Side-chain variants of a minibinder against the phosphocarrier protein HPr

The target was bacterial HPr, a small phosphocarrier protein. The site was a mostly helical surface that combined basic side chains with a hydrophobic patch.

Target sequence: MAYSDKDISKDAVIVNELGLHARSAAKIAEVARHAKSNVWIIKGSEKVDAKSIIDMLTLGCTKGSNITIKIDCQPDIEVLDRIVRLVESGFGE

Starting minibinder, 88 residues: SSPAEEAALYINATLTQLIDKLEKIAANPVKTKAMVAKVKDYRRTLNNLIKDYADHKDDMKKSDQKRLEAMLKLVSKLIDKVMGLLAQ

Predicted complex (target, then binder):
């Protein structure tokens, strides 16, 4: 059975006032560390490593930004879901 | 953990990644407008971390203060070094 893009990636909207900044990017990176393979954050045409705080900061994600979180392998689905929940909760901000 | 403990962790993690990025550029400086823009963005990130540090430093352990201040100074010097290399 072929994998669909929806099964490997999920969309989320940035909801906190400060958006994706050092604190919130570090929270994503800490969760992404637990992945067995790559975890990506995508905004428009830009795709960056979710384990890299610095690369995530280059995306310029502000409140209202749409992002996609993508994993390279199914075993990391729990990591994907944790990151989505982190974003949807506004990083506790 | 407390806000100051959390800040010490994410400031340390971000500075560590900045040092890695800057050392790689210094080792092989590619003189492009894109690279200059990237290093200018690193300076903006450093300035934001300086502000975050100032906001939390009074509640941090002394050992964290000493370590983070040293890292902030190091990154500032690395940015200056890299900008100089890119301007040659």
């Amino acid at each position: 059975m072929a994998y669909s893009d929806k099964d490997i990636s999920k969309d989320a909207v940035i909801v906190n006032e400060l958006g994706l900044h050092a604190r919130s990017a570090a929270k994503i990176a800490e969760v992404a560390r637990h992945a067995k393979s790559n975890v990506w954050i995508i905004k428009g045409s830009e795709k960056v490593d979710a384990k890299s705080i610095i690369d995530m900061l280059t995306l310029g994600c502000t409140k209202g930004s749409n992002i996609t979180i993508k994993i390279d392998c199914q075993p990391d689905i729990e990591v994907l879901d944790r990151i989505v929940r982190l974003v949807e909760s506004g990083f506790g901000e | 953990s407390s806000p100051a403990e959390e800040a010490a962790l994410y400031i340390n993690a971000t500075l560590t990644q900045l040092i890695d990025k800057l050392e790689k550029i210094a080792a092989n400086p590619v003189k492009t407008k894109a690279m200059v823009a990237k290093v200018k963005d690193y300076r903006r990130t450093l300035n934001n971390l300086i502000k975050d540090y100032a906001d939390h430093k009074d509640d941090m352990k002394k050992s964290d203060q000493k370590r983070l201040e040293a890292m902030l100074k190091l990154v500032s010097k690395l940015i200056d070094k890299v900008m100089g290399l890119l301007a040659q």

One part of the site comprised target A22, R23, A26 and K27. The other ran from the loop residues K51 and S52 into a helix carrying I53, I54, D55, L57 and T58. All structures and binding outcomes described here were computed predictions, not measurements. Each round tested one swap against the baseline, the best design up to that point.

Round 1 changed E to N at position 6, in binder helix 1, where the glutamate lay against target R23 and formed salt bridges with R23 and K27. Predicted affinity decreased sharply. The variant could not be placed reliably on the target, probably because a short, neutral amide could not replace the charge pairing.

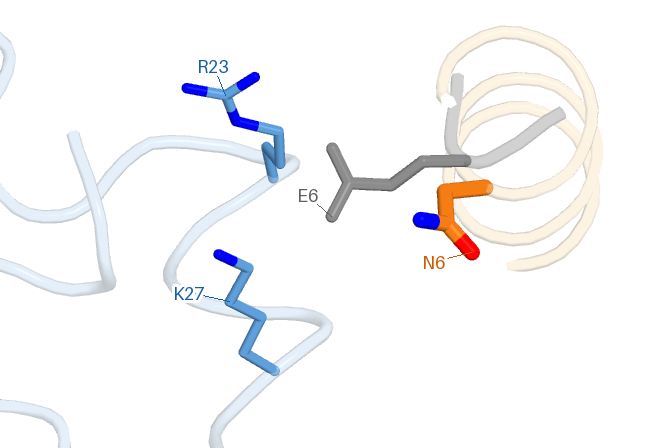
E to N at binder position 6, with the old side chain in gray, the new one in orange, and target R23 and K27 in blue. Only one of the repeated predictions is pictured each time, with dashes for its possible hydrogen bonds; the text goes by what most predictions agree on, which may be fewer bonds.

Round 2 swapped E to G at position 6, removing the side chain that paired with target R23 and K27. The result was a large predicted loss. No dependable binding mode emerged; glycine offered no charge and may also have loosened the helix.

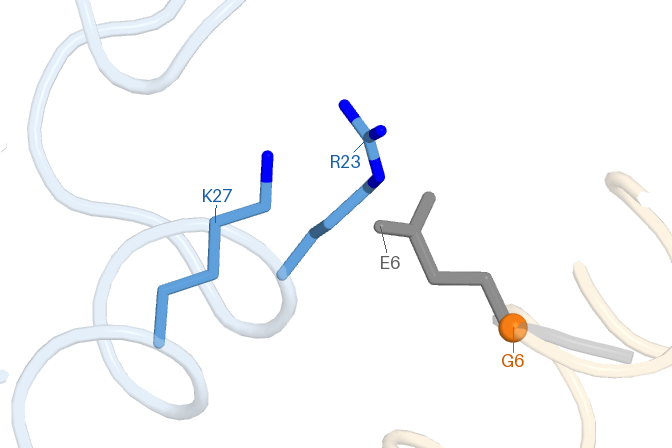
E to G at binder position 6, beside target R23 and K27.

In round 3, Y became A at position 42, in binder helix 2, where the ring had rested on target I54. The swap was predicted to be harmful. A42 kept no consistent contact with the target, its methyl group presumably too small to reach the isoleucine.

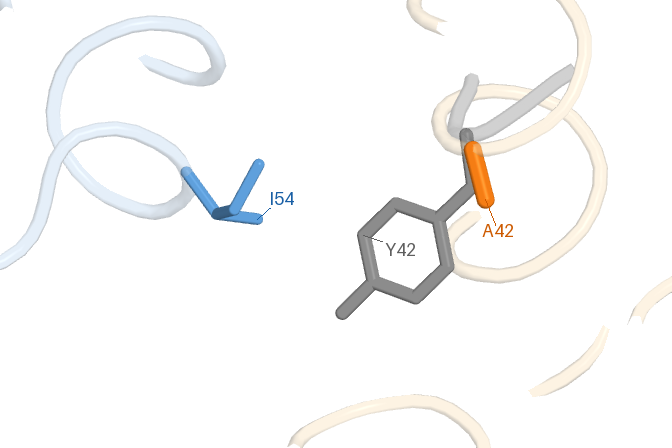
Y to A at binder position 42, with target I54.

Round 4 changed Y to R at position 10, a helix 1 residue that sat against target A22 and R23. Predicted affinity fell steeply, and the binder's placement became uncertain. Loss of the aromatic ring was a likely cause, perhaps compounded by a positive charge next to target R23.

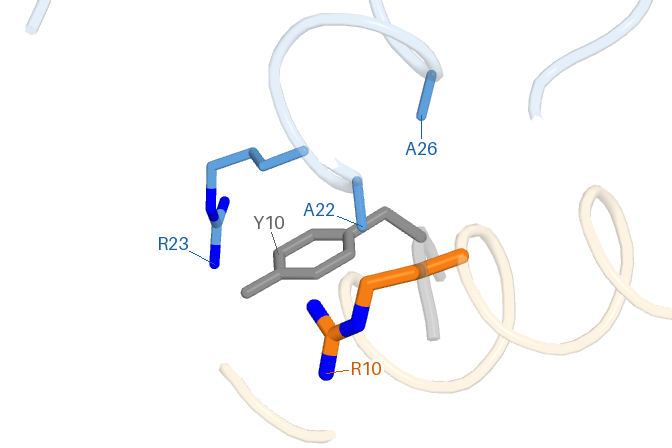
Y to R at binder position 10, near target A22, R23 and A26.

Round 5 tested E to Q at position 6, replacing the partner of target R23 and K27 with an amide of similar size. This was predicted to be very harmful. The complex could not be modelled with confidence, which suggested that glutamate's shape was insufficient without its charge.

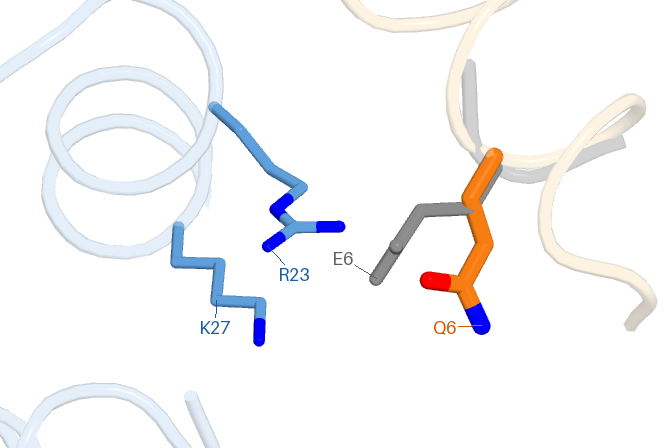
E to Q at binder position 6, with target R23 and K27.

Round 6 swapped Y to M at position 10, where the tyrosine covered target A22 and R23. A large predicted loss followed, with no well-defined bound arrangement. A flexible hydrophobic chain apparently could not stand in for the flat, rigid ring.

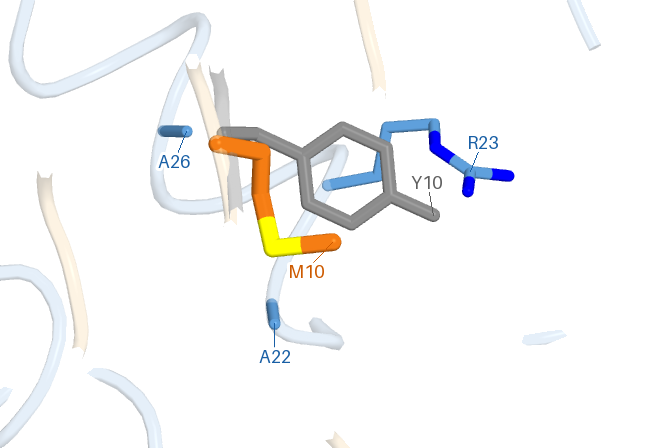
Y to M at binder position 10, alongside target A22, R23 and A26.

In round 7, E became M at position 6, putting a nonpolar chain in place of the salt bridges to target R23 and K27. Predicted affinity decreased, though less than with N, G or Q. M6 only grazed those residues, and its nonpolar surface may have offset a little of the missing attraction.

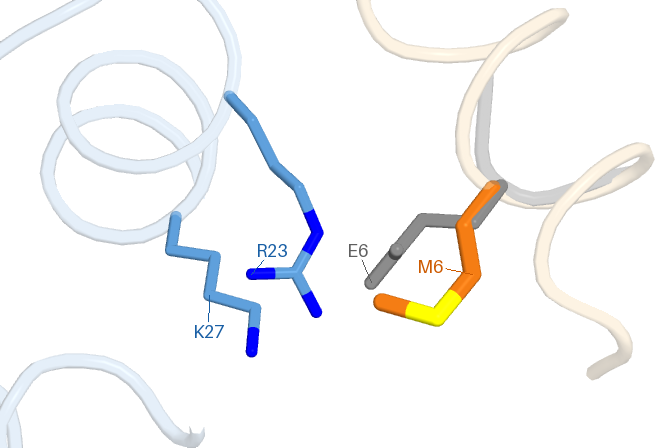
E to M at binder position 6, near target R23 and K27.

Round 8 changed Q to E at position 17, in helix 1. The glutamine had nestled against target S52, I53 and I54, hydrogen bonding to the backbone of the isoleucines. Predicted affinity increased greatly, and this variant became the baseline. E17 kept those contacts and added a hydrogen bond to S52. A carboxylate probably suited this spot because the start of a helix exposes backbone NH groups that favor a negative charge.

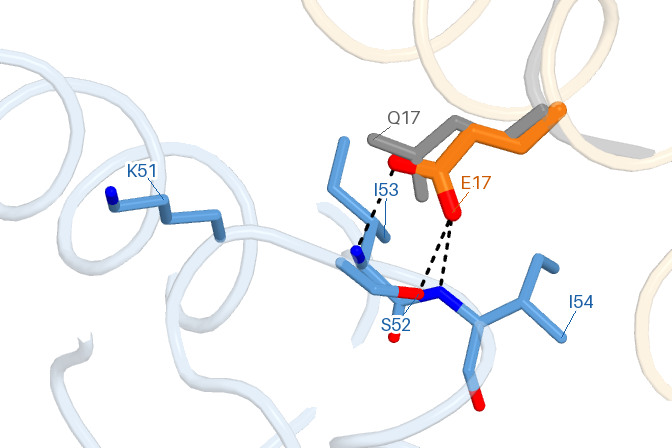
Q to E at binder position 17, with target K51, S52, I53 and I54.

Round 9, with E17 carried forward, swapped L to P at position 49, a helix 2 residue in marginal contact with target A22. The predicted loss was large. P49 made no lasting target contact, and binder E6 lost its salt bridge to target K27. Binder Y42 and T45 settled against target T58 and L57, respectively, while binder E17 came near the like charge of target D55. Proline probably distorted helix 2 and shifted the wider interface.

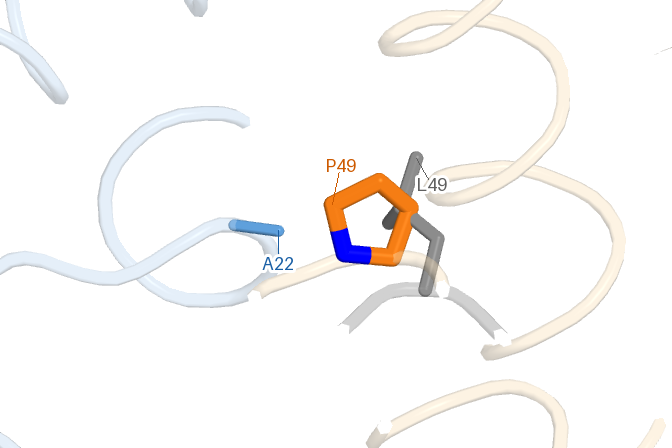
L to P at binder position 49, with target A22.

Round 10 changed Y to M at position 42, where the ring leaned on target I54. Predicted affinity decreased. Like alanine before it, methionine held no persistent contact, suggesting that reaching I54 from here depended on a broad, rigid side chain.

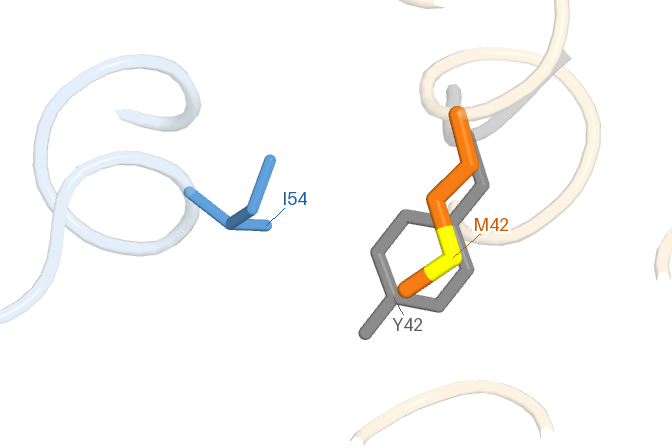
Y to M at binder position 42, beside target I54.

Round 11 swapped E to M at position 17, whose carboxylate hydrogen bonded to target S52 and the backbone of I53 and I54. The change was predicted to be severely harmful, and the binder no longer docked convincingly. Methionine could not reproduce those hydrogen bonds, which likely anchored helix 1.

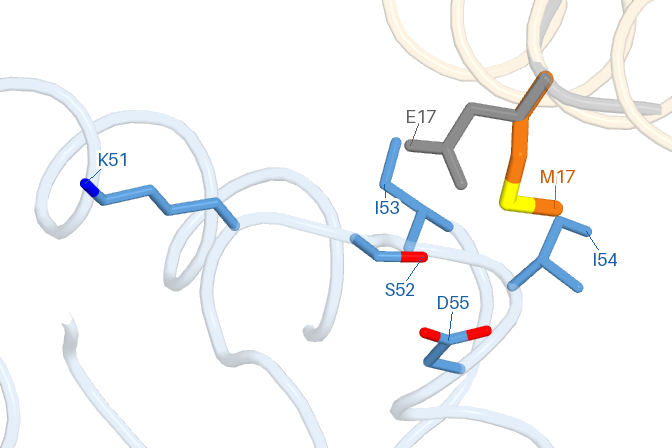
E to M at binder position 17, overlaid on the earlier design's pose, with target K51 through D55.

In round 12, Y became E at position 10, replacing the ring against target A22 and R23 with an acid. Predicted affinity dropped far below the baseline, and no reliable complex was obtained. Any attraction to the nearby basic residues apparently failed to make up for the lost ring.

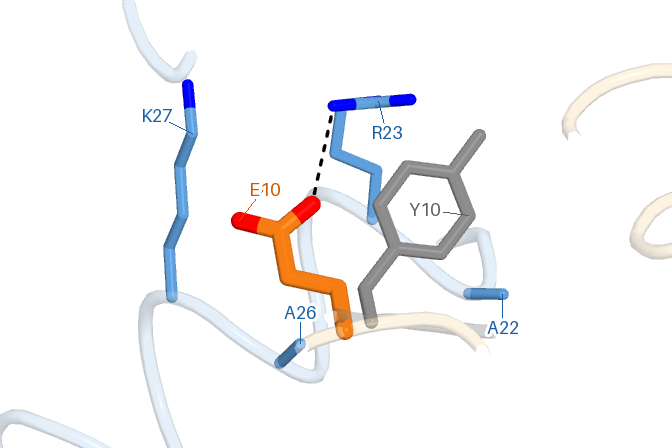
Y to E at binder position 10, with target A22, R23, A26 and K27.

Round 13 tested E to Y at position 6, the charge partner of target R23 and K27. The outcome was a predicted loss. Y6 lay against both residues without forming salt bridges, so, as with methionine, nonpolar contact seemed only a partial substitute for charge.

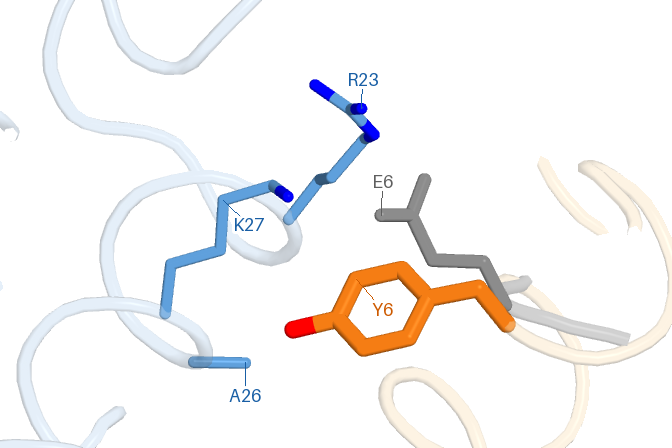
E to Y at binder position 6, near target R23, A26 and K27.

Round 14 repeated Y to M at position 10, opposite target A22 and R23, now with E17 present. Predicted affinity again decreased sharply. This time M10 was modelled against target A22, R23 and A26, but binder E6 lost its packing on R23 and its salt bridges. The tyrosine may therefore have helped hold the neighboring glutamate in position.

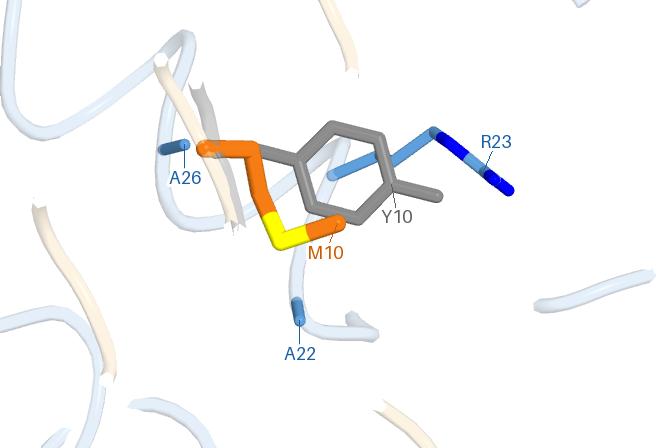
Y to M at binder position 10, shown with target A22, R23 and A26.

Round 15 changed T to M at position 45, in helix 2, where threonine only brushed target I54 and L57. The swap was predicted to be helpful and joined E17 in the baseline. M45 fitted against target I54, L57 and T58, its longer nonpolar chain probably covering hydrophobic surface that threonine could scarcely reach.

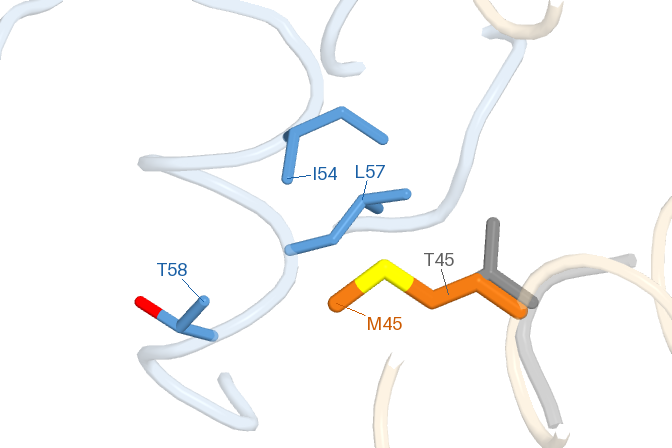
T to M at binder position 45, with target I54, L57 and T58.

Round 16 swapped Y to L at position 10, where the ring still met target A22 and R23. A large predicted loss resulted. L10 retained those contacts, but binder E6 lost its packing on target R23 and its salt bridge to K27, and binder T14 parted from target I53. The smaller leucine may have altered how helix 1 was seated.

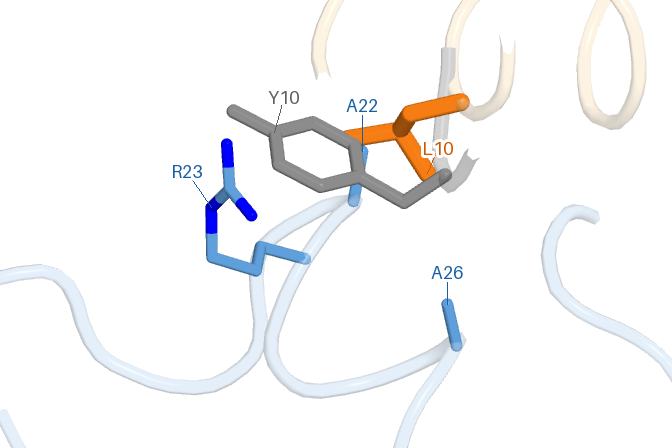
Y to L at binder position 10, beside target A22, R23 and A26.

In round 17, K became Y at position 21, in helix 1, where lysine lay along target I54 and formed a salt bridge with D55. The swap was predicted to be harmless but gave no clear gain, so the baseline kept K21. Y21 stayed against I54 and hydrogen bonded to target S52 and D55, plausibly an even trade for the salt bridge.

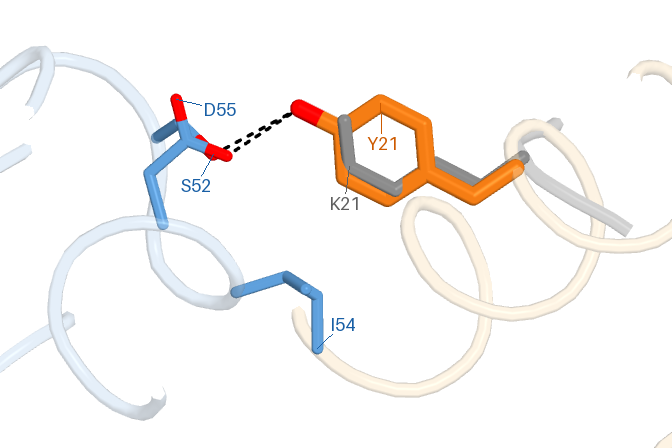
K to Y at binder position 21, with target S52, I54 and D55.

The best design overall carried Q to E at position 17 and T to M at position 45. Its interface was modelled confidently, and its predicted affinity was far above that of the starting design.

Final sequence: SSPAEEAALYINATLTELIDKLEKIAANPVKTKAMVAKVKDYRRMLNNLIKDYADHKDDMKKSDQKRLEAMLKLVSKLIDKVMGLLAQ

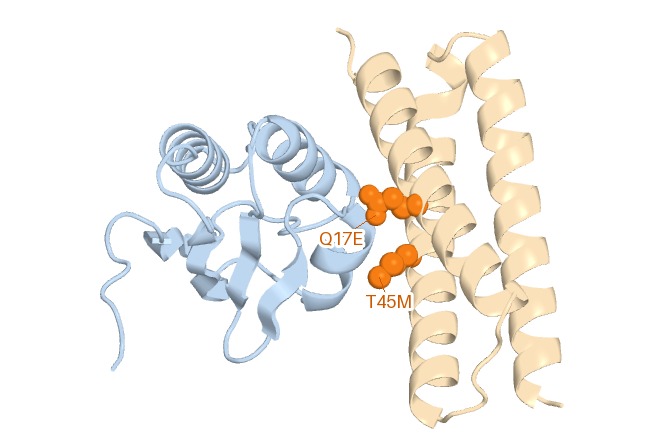
The final complex, with the target in pale blue, the binder in pale orange, and side chains that differ from the start as orange spheres.

Taken together, the predictions favored a binder anchored through positions 6, 10 and 17 of helix 1: glutamate at 6 to pair with target R23 and K27, tyrosine at 10 against A22 and R23, and glutamate at 17 to accept hydrogen bonds from S52 and the backbone of I53 and I54. Over the target's hydrophobic patch they favored the ring of binder Y42 and the long nonpolar chain of M45. Binder T14 and L18 also touched this patch but were not varied, and position 21 accepted lysine or tyrosine. The predictions argued against removing the charge at 6, placing nonaromatic residues at 10 or 42, making 17 nonpolar, or putting proline into helix 2 at 49.